# Design review: a minibinder against Sphingomonas heme oxygenase

The target was heme oxygenase from Sphingomonas.

Target sequence: MAAPARPISRSQRLMQATRSAHDGLDNRIISAEPFQDRDHYVRLLEMQYRFHRAIEGLYSRSLPLPATLDLPARRRLDRVRQDLEDLGRSPPENKGARPLHIARVDAATAIGWLWVAEGSTLGAASLLKRAAALGLDETFGARHLAGHPDGRAKSWKSFTAAVDALDLDQVGDALMLNGARDAFLYVRKLADDSFA

Starting binder sequence: MTKKDLERFKRIKKKLEDLVEKFKDKDQLLYYYSDFLLYILTYRFNIIKAKGGPAMHKEFKALFSATEDDIDEIKELDKEQ

Every structure and binding outcome described here was computed, and none was measured.

## 1. Tyr33Trp

Tryptophan replaced Tyr33 in the binder's second helix, which lay against target Leu122, Ala153 and Trp156. In the computational screen, Tyr33Trp was predicted to weaken binding greatly. No reliable bound arrangement emerged, suggesting that the larger ring system did not fit this site. The starting design remained the current lead.

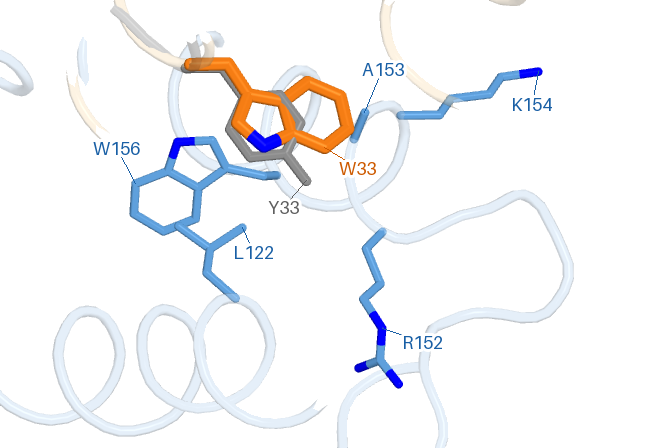
Tyr33Trp overlaid on the earlier design's pose, with the old side chain gray, the new one orange and target residues, including Leu122, Ala153 and Trp156, blue. Each close-up shows one of several predicted models, with close polar atoms joined by dashes; some don't hold up in repeat predictions, and the text doesn't count them.

## 2. Leu30Tyr

This variant put tyrosine at the binder's Leu30, a helix 2 residue that only grazed target Lys157. It was predicted to be about as good a binder as the current lead and was not kept. The ring rested against Lys157, but contact with that flexible side chain apparently added little.

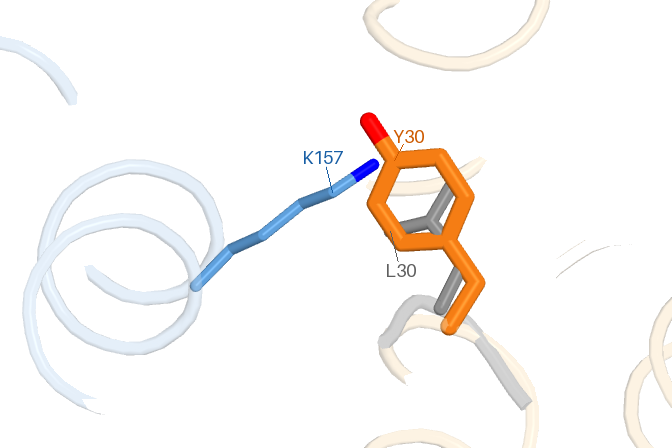
Leu30Tyr beside target Lys157.

## 3. Leu30Phe and Ile74Ala

Binder Leu30 became phenylalanine and Ile74, in helix 3, became alanine; the old residues had just brushed target Lys157 and Ala153, respectively. With both changes, the modelled association seemed to deteriorate sharply, and the pair was dropped. The binder could not be placed with confidence. Since position 30 had tolerated tyrosine, lost support from Ile74 within the binder was a plausible cause, although neither change was tested alone.

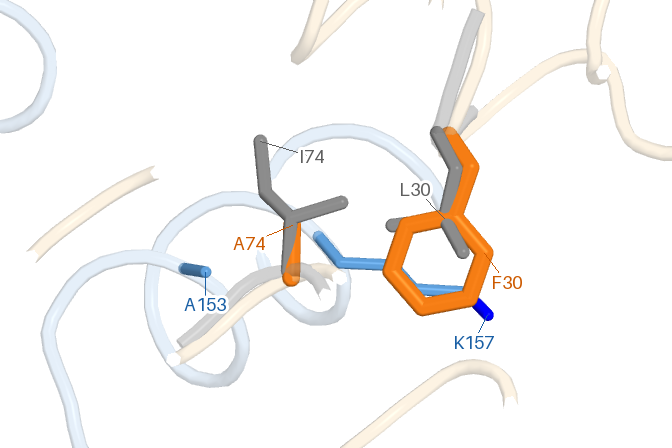
Leu30Phe and Ile74Ala with target Ala153 and Lys157.

## 4. Asp70Ile

Isoleucine replaced Asp70 in binder helix 3, which had scarcely reached target Leu122, Ala125 and Arg152. The predicted outcome was a large gain in binding. Ile70 packed against target Leu122 and Arg152, and binder Leu30 settled onto target Lys157, though the salt bridge from binder Asp35 to target Arg19 was lost. A hydrocarbon side chain probably suited this partly nonpolar patch better than a carboxylate, which is costly to strip of water. This variant became the current lead.

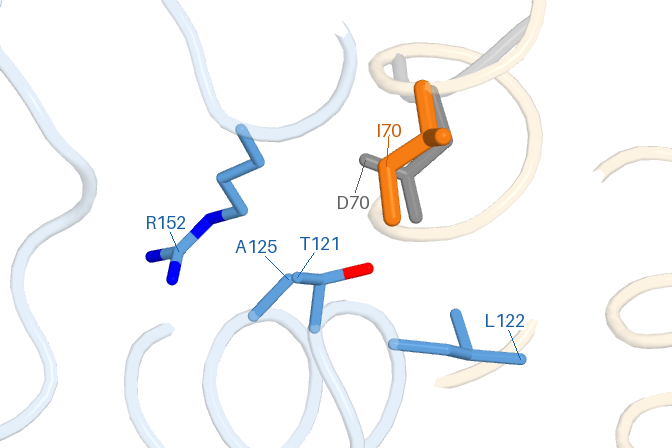
Asp70Ile among target Thr121, Leu122, Ala125 and Arg152.

## 5. Tyr33Leu

Binder Tyr33, which in the current lead touched target Ala153 and Trp156, was changed to leucine. The resulting binder was expected to bind more avidly than the current lead. Leu33 kept both contacts and added target Leu122, while binder Arg44 gained a hydrogen bond to the backbone of target Gly123. Together with the tryptophan result, this suggested a site suited to a compact hydrophobic residue. The change was carried forward with Asp70Ile.

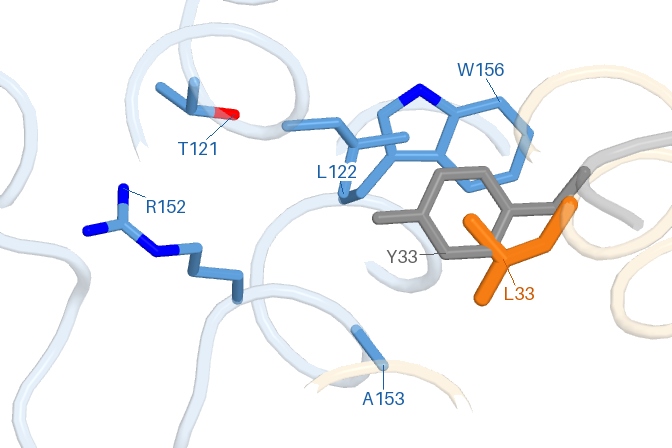
Tyr33Leu facing target Leu122, Ala153 and Trp156.

## 6. Tyr43His

Histidine replaced Tyr43 in binder helix 2, which lay on target Asp23 and hydrogen-bonded to its backbone. Tyr43His was predicted to leave binding essentially unchanged and was not adopted. His43 touched target Asp23 and Asp26 without that hydrogen bond, and binder Tyr32 picked up target Ser11 and Trp156. The gains and the loss may have cancelled.

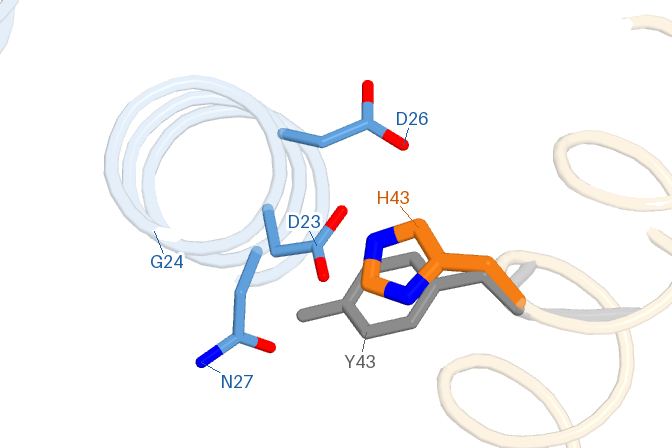
Tyr43His near target Asp23, Asp26 and Asn27.

## 7. Tyr31Leu

Leucine replaced Tyr31, a binder helix 2 residue in marginal contact with target Gln12. This variant was predicted to be a far worse binder than the current lead and was discarded. Leu31 found no consistent partner, and the binder shifted, losing contacts with target Asp23, Ile30 and Thr160. The tyrosine's slight contact did not explain so large an effect; it may have supported the binder's own shape.

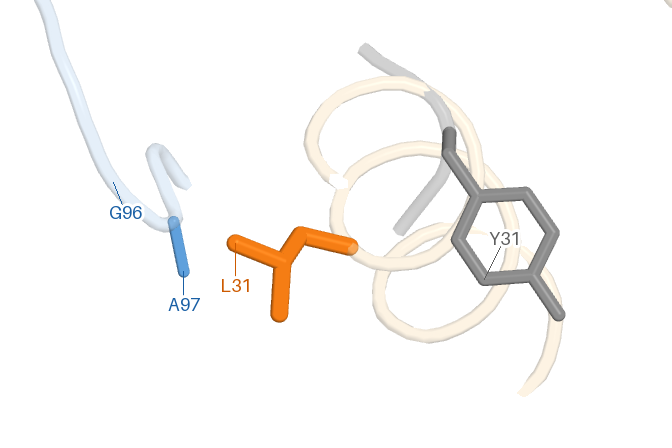
Tyr31Leu with the old binder overlaid on the new pose, showing target Gly96 and Ala97.

## 8. Ala66Leu and Ile70Val

In binder helix 3, leucine replaced Ala66, which sat against target Ala125, Ser126 and Lys129, and valine replaced Ile70, which met target Leu122 and Arg152. With this pair, the computed association seemed to deteriorate severely, and neither change was kept. No dependable complex was obtained. Crowding at position 66, reduced packing at position 70, or both could have been responsible.

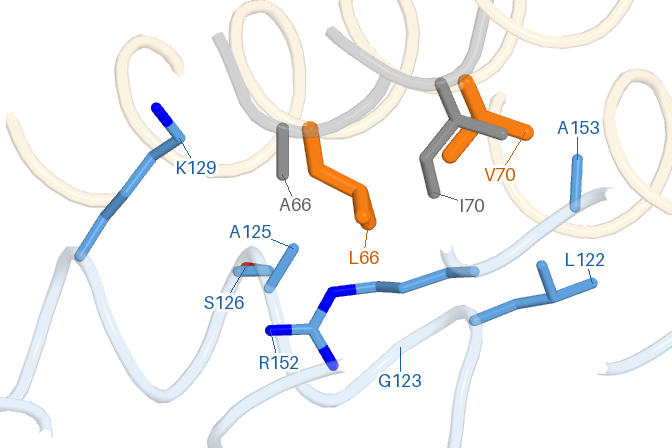
Ala66Leu and Ile70Val with target Leu122, Ala125, Ser126, Lys129 and Arg152.

## 9. Arg44Leu and Ile47Tyr

In binder helix 2, Arg44 became leucine and Ile47 became tyrosine. The arginine had formed a salt bridge with target Asp26, touched Ile30 and hydrogen-bonded to Ser126 and the Gly123 backbone; the isoleucine had covered target Asn27 and Ile30. The predicted outcome was no real change in binding, so the current lead stood.

Leu44 touched only target Asp26, while Tyr47 kept both partners and added a hydrogen bond to the backbone of target Asn27. Either the arginine's polar network contributed little overall, or new contacts offset its loss.

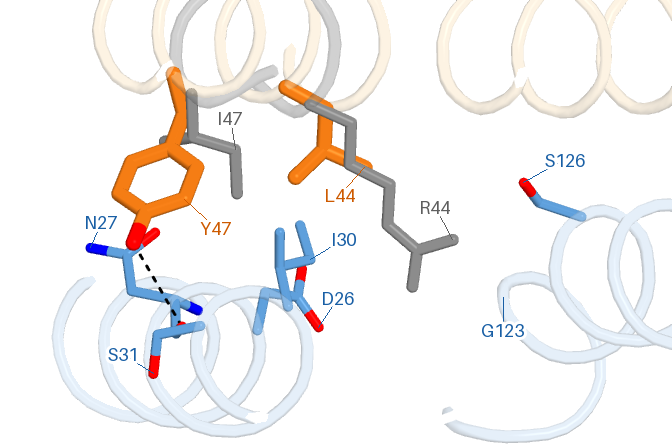
Arg44Leu and Ile47Tyr with target Asp26, Asn27, Ile30, Gly123 and Ser126.

## 10. Ala62Val

Valine replaced Ala62 in binder helix 3, which rested on target Lys129 and Arg130. This binder was expected to bind less avidly than the current lead and was set aside. Val62 met target Ser126 and Arg130, while binder Arg44 lost its hold on target Gly123. A branched side chain may have nudged the binder out of position, and valine also favors helices less than alanine does.

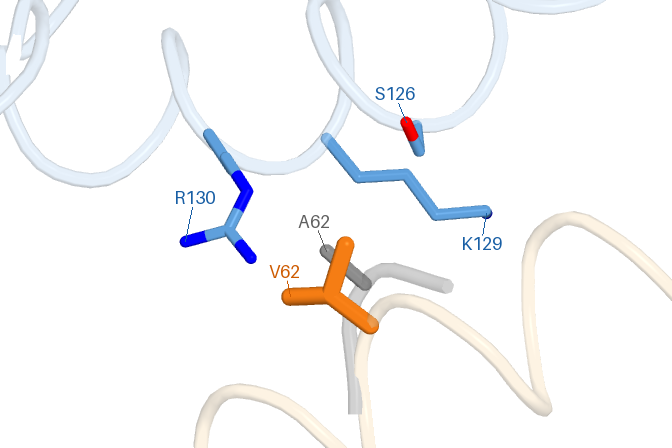
Ala62Val against target Ser126, Lys129 and Arg130.

## 11. Glu59Gly

Glycine replaced Glu59, a binder helix 3 residue that formed a salt bridge with target Arg130. The change was predicted to leave binding about the same and was not retained. Gly59 hardly reached Arg130, so the ion pair had probably been worth little, as is common when water competes for the charges.

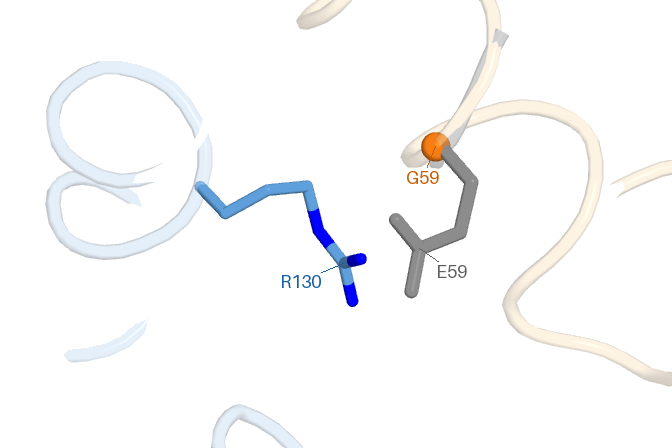
Glu59Gly next to target Arg130.

## 12. Leu29Thr and Lys58Glu

Threonine replaced Leu29 in binder helix 2, which spanned target Lys157, Thr160 and Ala161, and glutamate replaced Lys58 in helix 3, which skimmed target Arg130. The variant was modelled as binding about as well as the current lead, which stayed in place. Thr29 retained only Lys157, and Glu58 still made little contact. New hydrogen bonds from binder Lys24 and Tyr32 to target Arg6 and Ser11, respectively, may have compensated for the reduced packing.

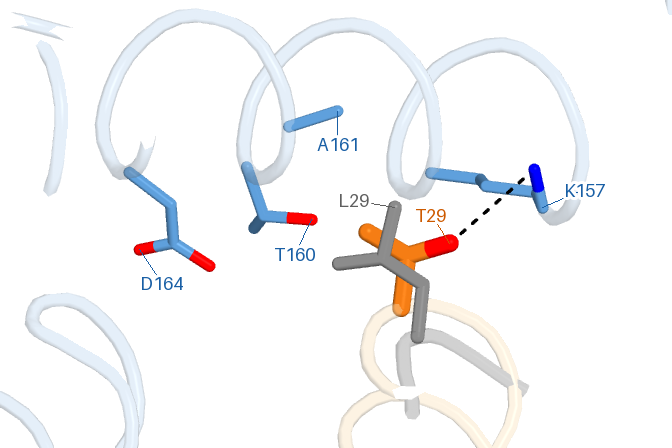
Leu29Thr with target Lys157, Thr160, Ala161 and Asp164.

## 13. Tyr32Asp and Tyr43Ser

In binder helix 2, aspartate replaced Tyr32, which packed and hydrogen-bonded with target Ser9 and Gln12, and serine replaced Tyr43, which did likewise with target Asp23. With these changes, the predicted association seemed to improve, and the variant became the current lead.

Both smaller residues made hydrogen bonds to the same partners, and binder Phe36 gained contacts with target His22 and Gly119. Closer seating of the helix may have outweighed a lost salt bridge to target Lys157 and the proximity of binder Asp32 to the like-charged target Asp164. Neither change could be credited separately.

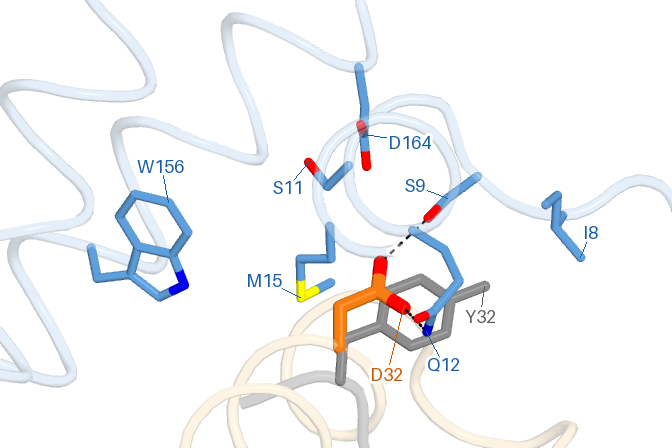
Tyr32Asp among target Ser9, Gln12, Met15 and Asp164.

## 14. Ala55Glu

Glutamate replaced Ala55 in binder helix 3, at the very edge of contact with target Arg130. The computed outcome was no appreciable change in binding, and the variant was not taken forward. Glu55 formed a salt bridge with Arg130, while binder Phe36 lost target Gly119. As with Glu59Gly, pairing with this arginine appeared to matter little.

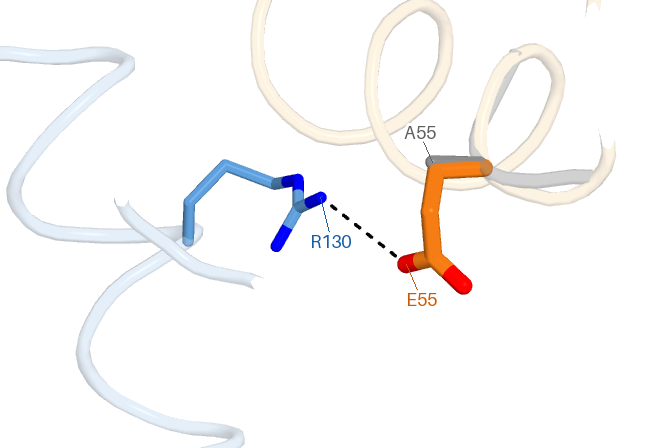
Ala55Glu beside target Arg130.

## 15. Ile47Tyr

Binder Ile47, now lying across target Asp26, Asn27 and Ile30, was changed to tyrosine on its own. This binder was expected to bind about as avidly as the current lead and did not replace it. Tyr47 kept Asn27 and Ile30, while hydrogen bonds elsewhere to target Gln12 and the Asp23 backbone disappeared. The surface seemed to accommodate a ring without rewarding it.

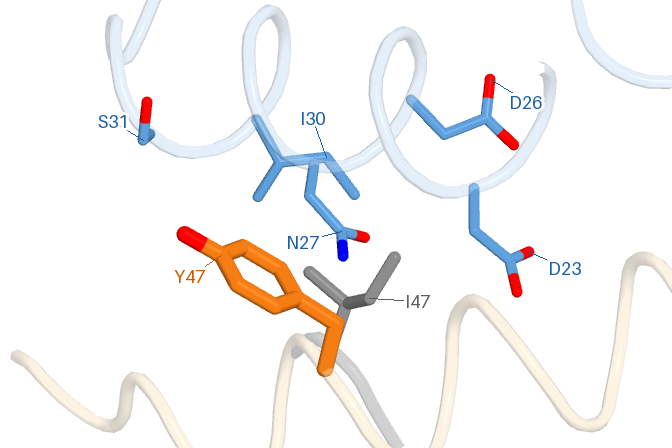
Ile47Tyr over target Asp26, Asn27 and Ile30.

## 16. Ile47Leu and Ala66Tyr

Leucine replaced binder Ile47, against target Asp26, Asn27 and Ile30, and tyrosine replaced binder Ala66, against target Ala125, Ser126 and Lys129. The pair was predicted to weaken binding and was dropped.

Both positions kept their partners, and Tyr66 added packing and a backbone hydrogen bond at target Leu122, but binder Phe36, Tyr39 and Ala62 lost contacts. The ring may have propped the surfaces apart. That would fit the earlier variant containing Ala66Leu, though position 66 was never changed alone.

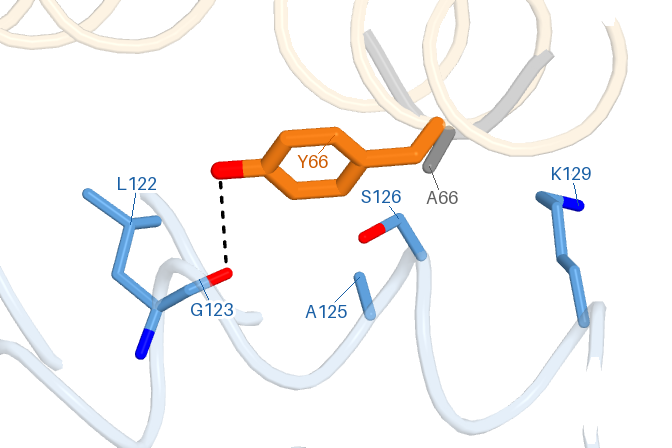
Ala66Tyr with target Leu122, Ala125, Ser126 and Lys129.

## 17. Ile47Phe

Phenylalanine took the place of binder Ile47, again opposite target Asp26, Asn27 and Ile30. The variant was predicted to be as good a binder as the current lead, or nearly so, and was not kept. Like tyrosine, Phe47 retained Asn27 and Ile30. Binder Asp25 gained a salt bridge with target Arg6, while packing at target His22 and Gly119 was lost, apparently an even trade.

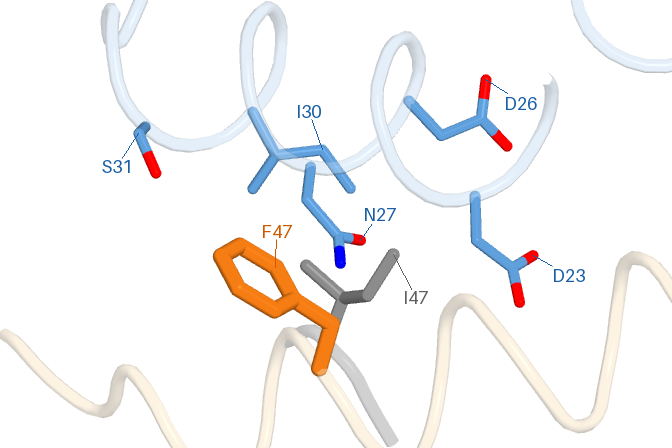
Ile47Phe over target Asp26, Asn27 and Ile30.

## 18. Glu73Val

Valine replaced Glu73 in binder helix 3, which touched target Gly151 and Ala153 and hydrogen-bonded to the backbone of Arg152 and Ala153. With Glu73Val, the modelled association seemed to deteriorate drastically, and the change was rejected. No trustworthy placement of the binder emerged. The carboxylate had probably capped exposed backbone amides at the start of a target helix, which valine's side chain cannot do.

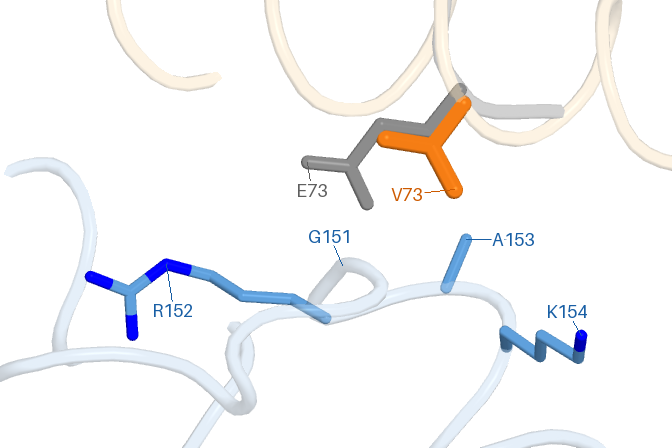
Glu73Val overlaid on the earlier design's pose, with target Gly151, Arg152, Ala153 and Lys154.

## The final design and what the target favors

Variant 13 was the best overall, carrying Tyr32Asp, Tyr33Leu, Tyr43Ser and Asp70Ile. Its interface was modelled with confidence, and its predicted binding was far better than that of the starting design.

Final binder sequence: MTKKDLERFKRIKKKLEDLVEKFKDKDQLLYDLSDFLLYILTSRFNIIKAKGGPAMHKEFKALFSATEDIIDEIKELDKEQ

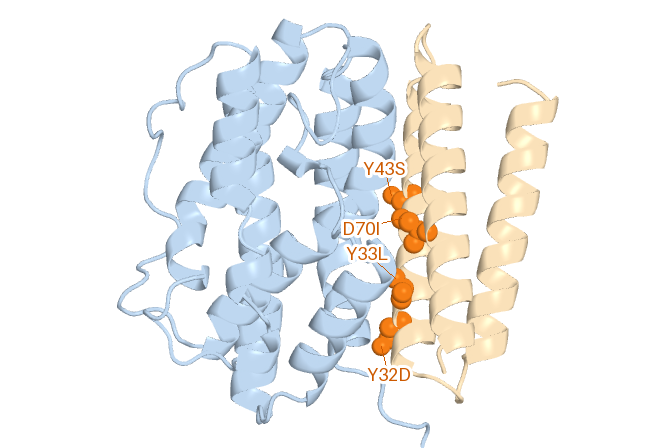
The final complex, with the target pale blue, the binder pale orange and side chains that differ from the start as orange spheres.

The predictions favored a hydrophobic core around target Leu122, Ala153 and Trp156, supplied by leucine at binder position 33 and isoleucine at 70. Binder Phe36 also packed broadly there but was never varied. Next to this core, they favored glutamate at binder position 73 to accept hydrogen bonds from the target backbone. Small polar residues at binder positions 32 and 43 were preferred as a pair, facing target Ser9, Gln12 and Asp23. Against the target's Ala125 to Arg130 stretch, alanine was favored at binder position 62 and, less certainly, at 66.

Binder position 47 tolerated aromatic rings, and adding or removing salt bridges to target Arg130 made little predicted difference. The predictions argued against tryptophan at binder position 33, a return to aspartate at 70, valine at 73 and extra bulk at 62 or probably 66. They also cautioned against trimming binder Tyr31, and possibly Ile74, simply because these residues made little contact with the target.